# Reshaping a nanobody's interface with a CheY-like protein

The target, a CheY-like chemotaxis protein: MKKFKDLECILLVDDDAPTNFIHTKMIQKSGVDVAIKAVTSAQEALDYITHTGAYEHTPDKMMQPGIIFLDINMPGLSGWDFIEEYRKLDSRFKIHVIIIMLTTSLNPADEAHAKSIAEIACFLHKPLKPETVVELSQRFFEEL

The starting binder, a nanobody: EVQLVESGGGLVQAGGSLRLSCVASGIKRPLKQMAWYRQPPGNERDWVATIVGSETEYADSVKGRFTVSRDNAKNTLYLQMNSLEPEDTATYYCWDQFYKIWGQGTLVTVSS

Predicted starting complex, target first:
């Protein structure tokens, strides 16, 4: 197992539970030593990050995400809406957190839009591969 | 506290060159991914270039004219801008992906 400093948790944000399951398996196969949290809405992701709503009183096994894999197309708040809300958060919730857009979108405008957003470190297409998890971990974090 | 401070902006004639610097202070670990953005007057902030380790990527509008580099010993990110055009007029900002911070910006004005 490979362990990375400040990478304790990967947060998967995708309204499609089967996709979250598959990506959990890919992260597990990567050999990166990290907790995995999957949520199915942008609001649940914000609540998890800020320790509010369902996560307010018992943050058992809650860990600061080091990487967030964020889908674009979600009901209610989209991945773009998540970014707008994320920008408003106190810096203590954002430092050391790397946001990666992970989507099935084939719209070139979505990739161009993501590149214009500083908070998005990478734009990737599904499915997430185990080797990509290692590459991203090495790109943004120090291996221990 | 981690801070980014840009410098090197100014007035330059079309076809000219400028080198921008972004000095990082308060850092407790090596910077991994940094980028330059620019905001033209009255417009949204646009991506210019990104550096990750030794790898670089550029917006199509600046490829071949701009070069991003860095000096890790000085915690300084550079943007060499050549063959400047009036459309390059903007406030240029440095961004660090890990700390989620912007510099204050440095104004570049390219006159025709």
């Amino acid at each position: 197992m490979k362990k990375f400093k400040d990478l304790e948790c990967i947060l998967l944000v995708d309204d499609d539970a089967p996709t979250n399951f598959i990506h959990t398996k890919m992260i597990q196969k990567s050999g990166v030593d990290v907790a995995i949290k999957a949520v199915t809405s942008a609001q649940e992701a914000l609540d998890y990050i800020t320790h509010t709503g369902a996560y307010e009183h018992t943050p058992d096994k809650m860990m600061q995400p080091g990487i967030i894999f964020l889908d674009i197309n979600m009901p209610g708040l989209s991945g773009w809406d998540f970014i707008e809300e994320y920008r408003k958060l106190d810096s203590r919730f954002k430092i050391h957190v790397i946001i990666i857009m992970l989507t099935t979108s084939l719209n070139p405008a979505d990739e161009a839009h993501a590149k214009s957003i500083a908070e998005i470190a990478c734009f990737l297409h599904k499915p997430l591969k185990p080797e990509t998890v290692v590459e991203l971990s090495q790109r943004f974090f120090e291996e221990l | 506290e981690v801070q980014l401070v840009e410098s090197g902006g100014g007035l330059v004639q079309a076809g000219g060159s400028l080198r921008l610097s972004c000095v990082a202070s308060g850092i407790k670990r090596p910077l991994k991914q940094m980028a330059w953005y620019r905001q033209p007057p009255g417009n949204e902030r646009d991506w210019v270039a990104t550096i990750v380790g030794s790898e670089t990527e550029y917006a199509d509008s600046v490829k071949g004219r701009f070069t991003v580099s860095r000096d890790n010993a000085k915690n300084t990110l550079y943007l060499q801008m050549n063959s400047l055009e009036p459309e390059d007029t903007a406030t240029y900002y440095c961004w660090d992906q890990f700390y989620k911070i912007w510099g204050q910006g440095t104004l570049v004005t390219v006159s025709s």

Residues are numbered sequentially along each chain, without an antibody scheme. The site centered on target loop residues A118 and A121, which met the binder's aromatic residues and glutamines. CDR3 followed the target from K94 to V97, while CDR1 and CDR2 covered the helix end and loop from R139 to E142. Salt bridges joined binder R29 to target D6 and binder E57 to target K115.

All structures and binding effects here are model predictions, and experiments might show otherwise. Each variant was built on the running best, initially the starting binder, and compared with it.

## The A118 loop and the target's aromatic patch

W95->F in CDR3 was predicted to give a far poorer binder than the running best. The tryptophan had rested against target A118 and hydrogen-bonded to its backbone, whereas the variant could not be placed reliably on the target. Phenylalanine is smaller and lacks the indole NH, so it probably could not fill both roles.

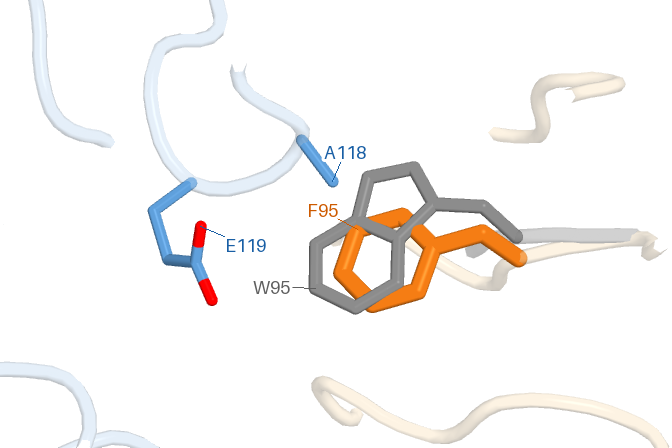
W95->F near target A118 and E119, with the old side chain gray, the new one orange and target residues blue. Only one of the repeated predictions is pictured each time, with dashes for its possible hydrogen bonds; the discussion ignores those that don't recur across predictions.

Under K32->Q in CDR1, modelled binding was far worse. The lysine had lain against target F140, and with glutamine no dependable arrangement emerged. Lysine's long hydrocarbon stem and positive tip both suit an aromatic neighbor, which may explain why a shorter, neutral amide fell short.

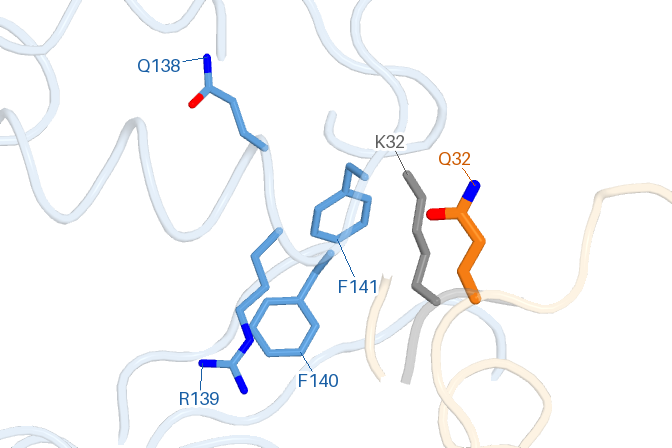
K32->Q beside target Q138, R139, F140 and F141.

Computed against the running best, F98->A in CDR3 was positive for binding and was carried forward. Alanine gave up the ring's contacts with target H96 and F141 but kept the main-chain hydrogen bond to H96. Binder R29 now touched and hydrogen-bonded to that histidine, and binder V52 reached target F140, although binder Q33 lost its bond to the target A121 backbone. The gain may have come from these neighbors settling differently.

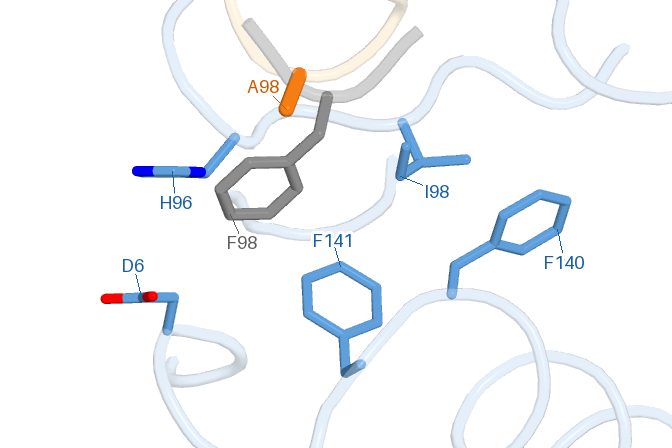
F98->A among target D6, H96, F140 and F141.

## The CDR3 backbone contacts and the salt bridges

Binding was evaluated for R29->N + Q97->G + K100->R, which hurt it greatly in the prediction. Binder R29 had engaged target D6 and H96, while binder Q97 and K100 had bonded to the backbone of target A118 and V97, respectively. The variant had no trustworthy binding geometry, and with three polar anchors changed together, no single replacement could be blamed.

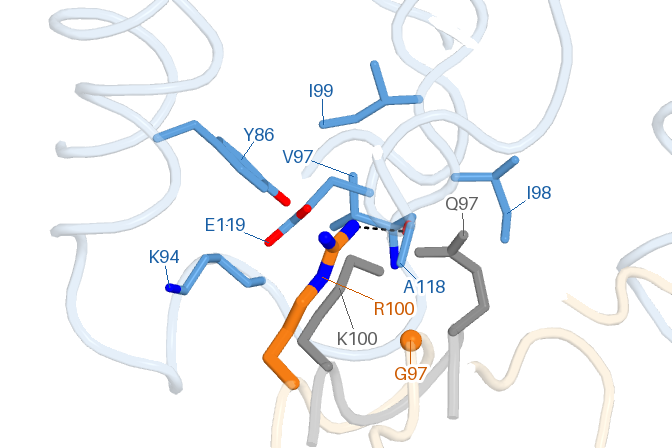
Q97->G + K100->R with target K94, V97, A118 and E119.

Relative to the running best, Q97->Y + A98->K + K100->Y made the predicted interaction far weaker. All three CDR3 positions had formed hydrogen bonds with the target backbone, at A118, H96 and V97. Bulkier side chains may have crowded this close approach, but the variant's placement was too uncertain to tell.

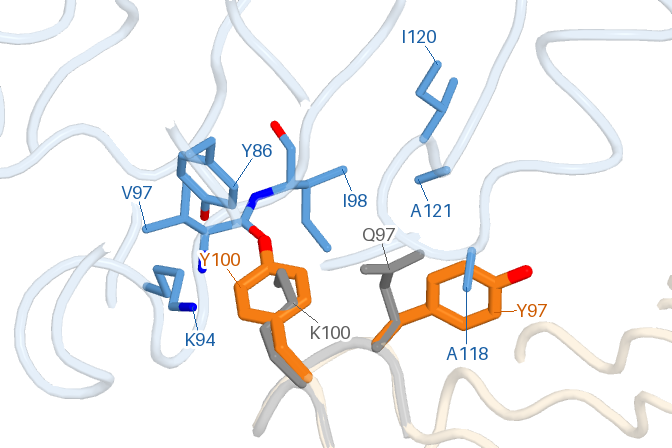
Q97->Y + K100->Y, overlaid on the earlier design's pose, near target K94, V97, A118 and A121.

The prediction for R29->F + Q33->I + K100->R read as strongly affinity-reducing. Phenylalanine could not keep the salt bridge to target D6, and isoleucine put a branched hydrocarbon where CDR1's glutamine had touched target F140. No convincing complex formed. K100->R had now appeared in two losing combinations, though its own effect remained unknown.

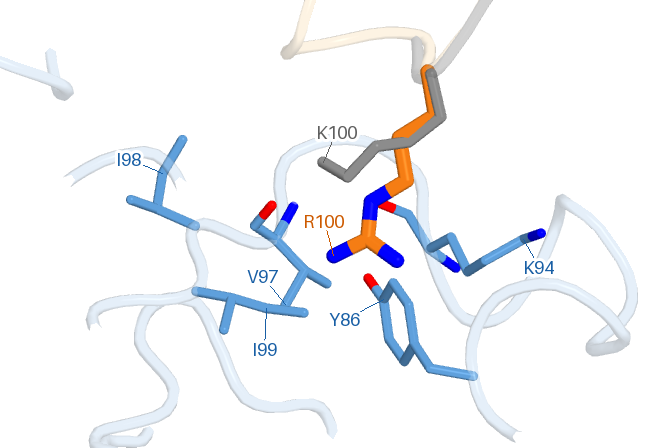
K100->R, overlaid on the earlier design's pose, near target Y86, K94 and V97.

E57->K in CDR2 was expected to give a much poorer binder than the running best. The glutamate had paired with target K115, and after the charge reversal the model found no reliable fit. Replacing an attraction with a repulsion between lysines was the likely cause.

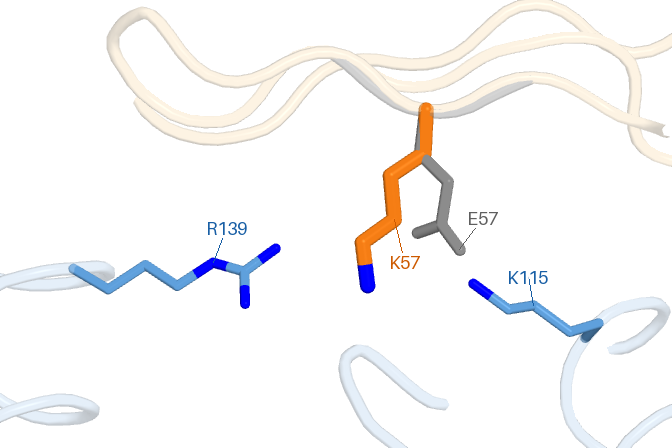
E57->K, overlaid on the earlier design's pose, with target K115 and R139.

Under Q97->W, computed binding was far worse. The glutamine had hydrogen-bonded to the backbone of target A118, and tryptophan left the binder's position unresolved. A rigid indole probably could not reproduce that bond in the space used by a slim, flexible amide.

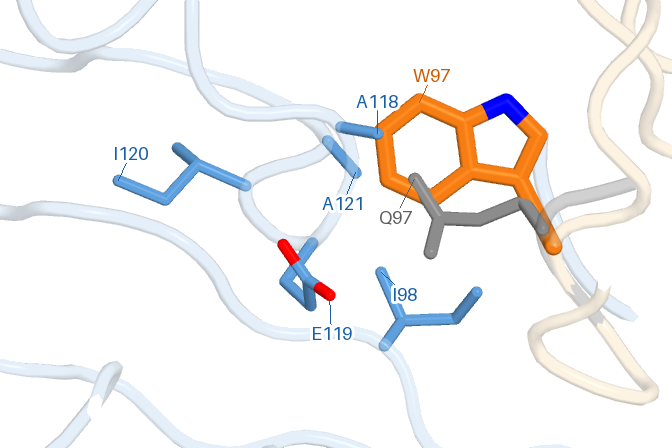
Q97->W beside target I98 and the loop from A118 to A121.

## The helix end at R139 and the edge at I95

Computed against the running best, K32->F was negative for binding. The ring touched target R139 and F140, where lysine had touched F140 and F141. Elsewhere, binder W47 and E57 both lost hold of target K115, and binder Q97 moved its backbone bond from target A118 to E119. The ring seemed to fit locally at the price of shifting the wider interface.

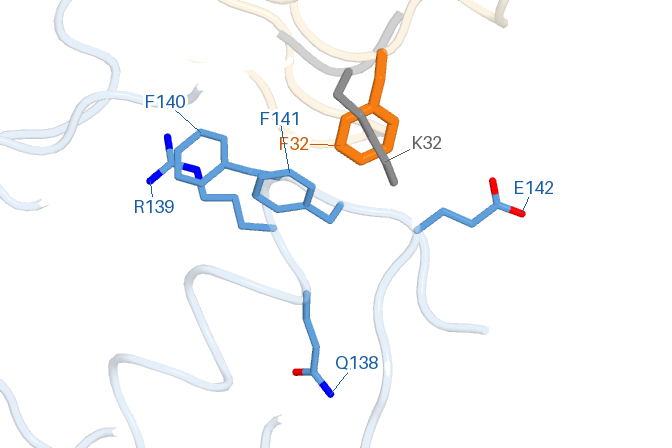
K32->F alongside target Q138 through E142.

Binding was modelled for K32->R + Q33->K + Y99->R, which hurt it severely. The two CDR1 residues had met target F140, and CDR3's Y99 had leaned on target I95. The variant gave no credible complex. Extra positive charge near target R139 could have contributed, as could the loss of the tyrosine ring.

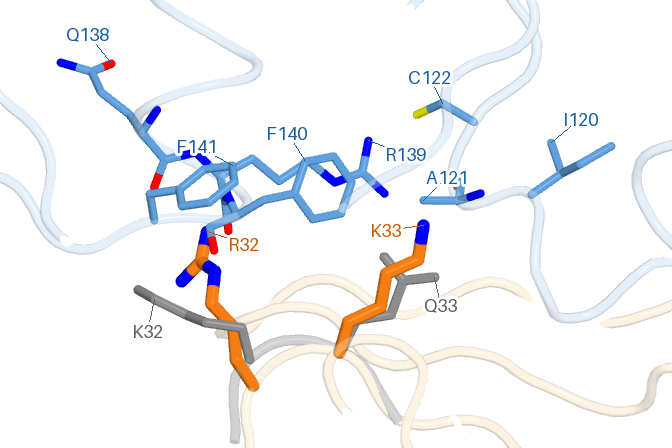
K32->R + Q33->K, overlaid on the earlier design's pose, near target A121, R139, F140 and F141.

Relative to the running best, R29->M + Q33->R + V52->T made the computed interaction weaker. Methionine made no lasting contact, giving up target D6 and H96. The new R33 bonded to the target A121 backbone, and T52 kept valine's contacts with target R139 and F140. Binder W47, however, left target K115, and binder Q97 lost its bond to target A118. The losses apparently outweighed the new bond.

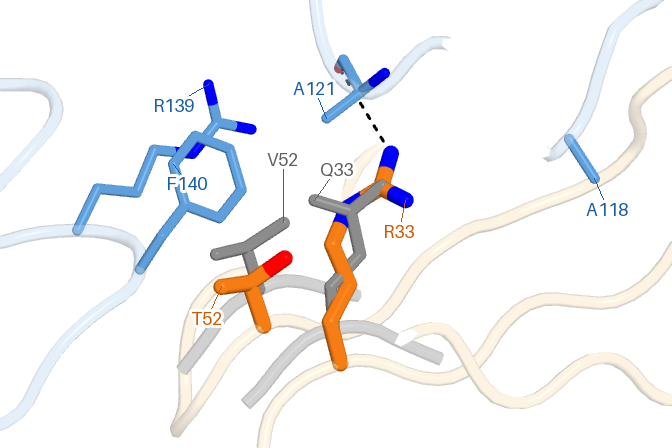
Q33->R + V52->T with target A118, A121, R139 and F140.

The prediction for Y99->D was sharply affinity-reducing. Tyrosine had rested on target I95, whereas aspartate only grazed I95 and H96. Contacts from binder V52 to target F140 and binder W95 to target E119 also disappeared. A short, charged side chain was presumably a poor partner for the hydrophobic isoleucine.

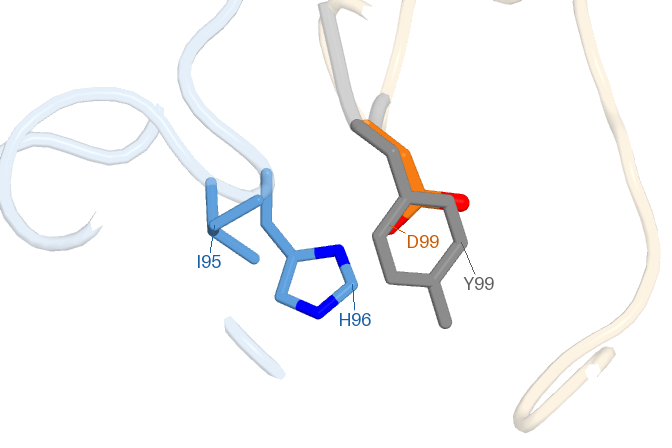
Y99->D next to target I95 and H96.

K32->F + V52->S + Y99->G was predicted to give a far poorer binder than the running best. The original residues had covered target R139 to F141 and I95, and the variant could not be positioned with confidence. K32->F had already hurt alone, and trimming the other two side chains probably removed useful nonpolar surface.

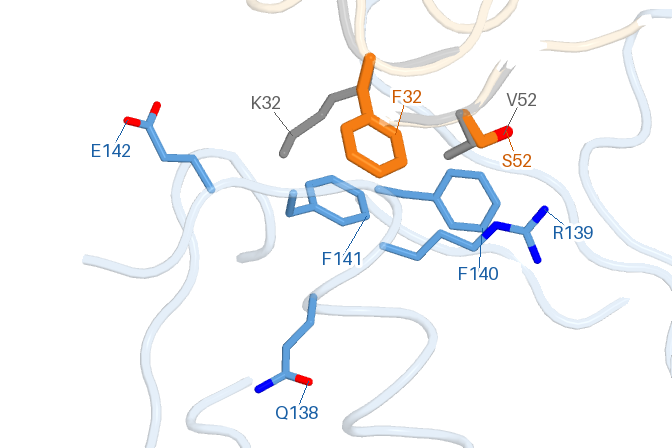
K32->F + V52->S, overlaid on the earlier design's pose, beside target Q138 through E142.

Under Y99->I, modelled binding was far worse. Isoleucine still touched target I95, but binder R29, K32 and W95 lost their packing against target H96, F140 and E119, respectively. Taken with the aspartate variant, this suggested that hydrophobic contact alone was insufficient and that tyrosine might also support the shape of CDR3.

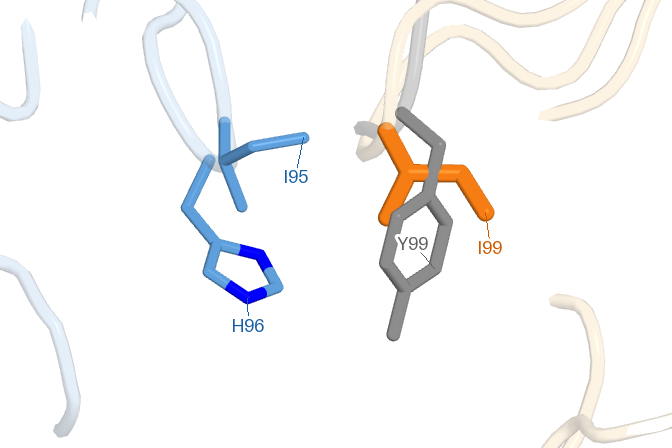
Y99->I next to target I95 and H96.

Computed against the running best, K32->T + Q33->V + V52->N was strongly negative for binding. All three original side chains had gathered around target F140, and their replacements yielded no well-defined complex. The short, branched CDR1 residues may have lacked the necessary reach, though their effect could not be separated from the asparagine's.

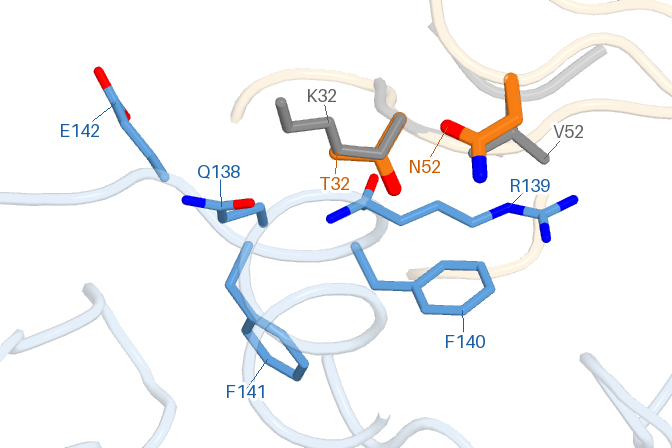
K32->T + V52->N, overlaid on the earlier design's pose, beside target Q138 through E142.

Binding was evaluated for V52->W, which helped it greatly in the prediction and joined F98->A in the running best. Valine had touched target R139 and F140, while tryptophan lay against R139 alone. A broad indole suits arginine's flat, charged group, so a cation–π interaction was a plausible reason. CDR1 also gained contacts: binder P30 met target E142, and binder K32 and Q33 bonded to the backbone of target F141 and A121. Binder W95 lost its contact with target E119.

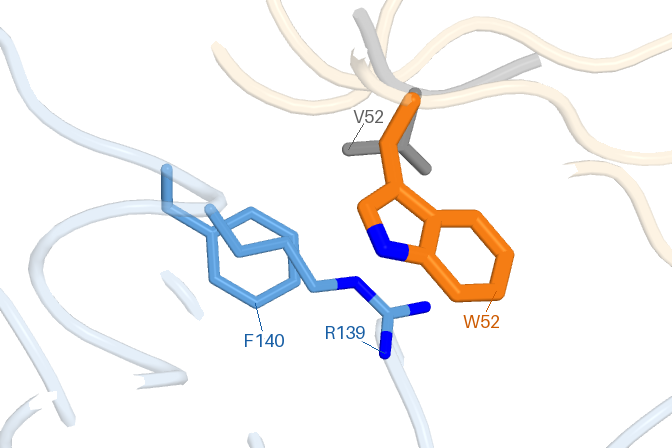
V52->W with target R139 and F140.

## The surface around H96 and F141

Relative to the running best, M34->Q + E55->N + A98->F made the predicted interaction stronger, and all three replacements were kept. Binder positions 34 and 55 had no persistent target contact before or after. The restored F98 lay against target D6, H96 and F141, in place of alanine's main-chain bond to H96. Binder R29 left that histidine and leaned on target K5, while binder K32 gained contact with target R139 and a bond to the Q138 backbone.

Removing this same phenylalanine had helped earlier. Its value may have depended on its surroundings, now including binder W52, or the other two replacements may have acted indirectly. The contacts did not settle which.

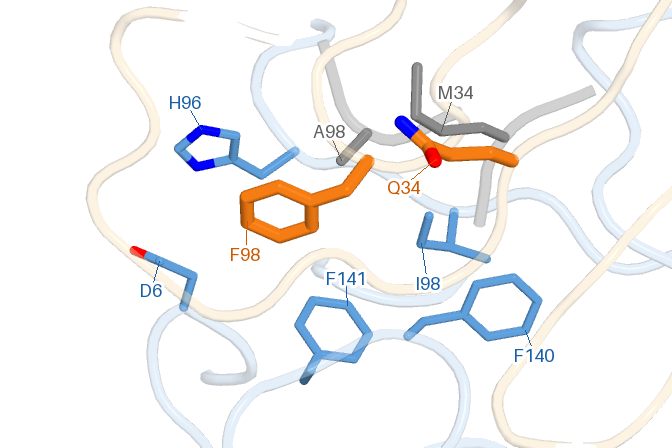
M34->Q + A98->F with target D6, H96, F140 and F141.

## The whole interface

The best design overall carried M34->Q + V52->W + E55->N, with position 98 back at phenylalanine, and was predicted to bind far better than the start through a confidently modelled interface.

Its sequence: EVQLVESGGGLVQAGGSLRLSCVASGIKRPLKQQAWYRQPPGNERDWVATIWGSNTEYADSVKGRFTVSRDNAKNTLYLQMNSLEPEDTATYYCWDQFYKIWGQGTLVTVSS

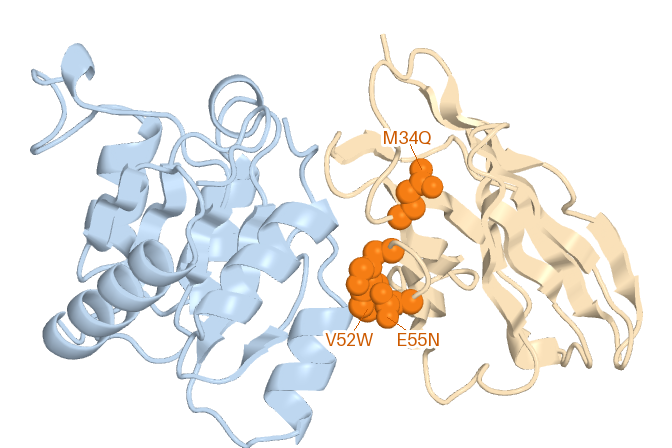
The final complex, with the target pale blue, the binder pale orange and side chains that differ from the start as orange spheres.

The predictions favored a binder that surrounded target A118 with aromatic Y37, W95 and W102 and reached the target backbone through Q33, W95, Q97 and K100. At the helix end, they favored tryptophan at binder position 52 against target R139, the clearest single gain, and a long, flexible lysine at 32. They also favored an acidic residue at 57 opposite target K115 and tyrosine at 99 against target I95. Support for binder R29, Q33 and K100 was less direct, since these changed only in combinations, and position 98 accepted alanine or phenylalanine depending on context.

The predictions argued against reversing the charge at binder position 57, shrinking W95, adding bulk at 97, or exchanging K32 or Y99 for residues that merely preserved a local contact.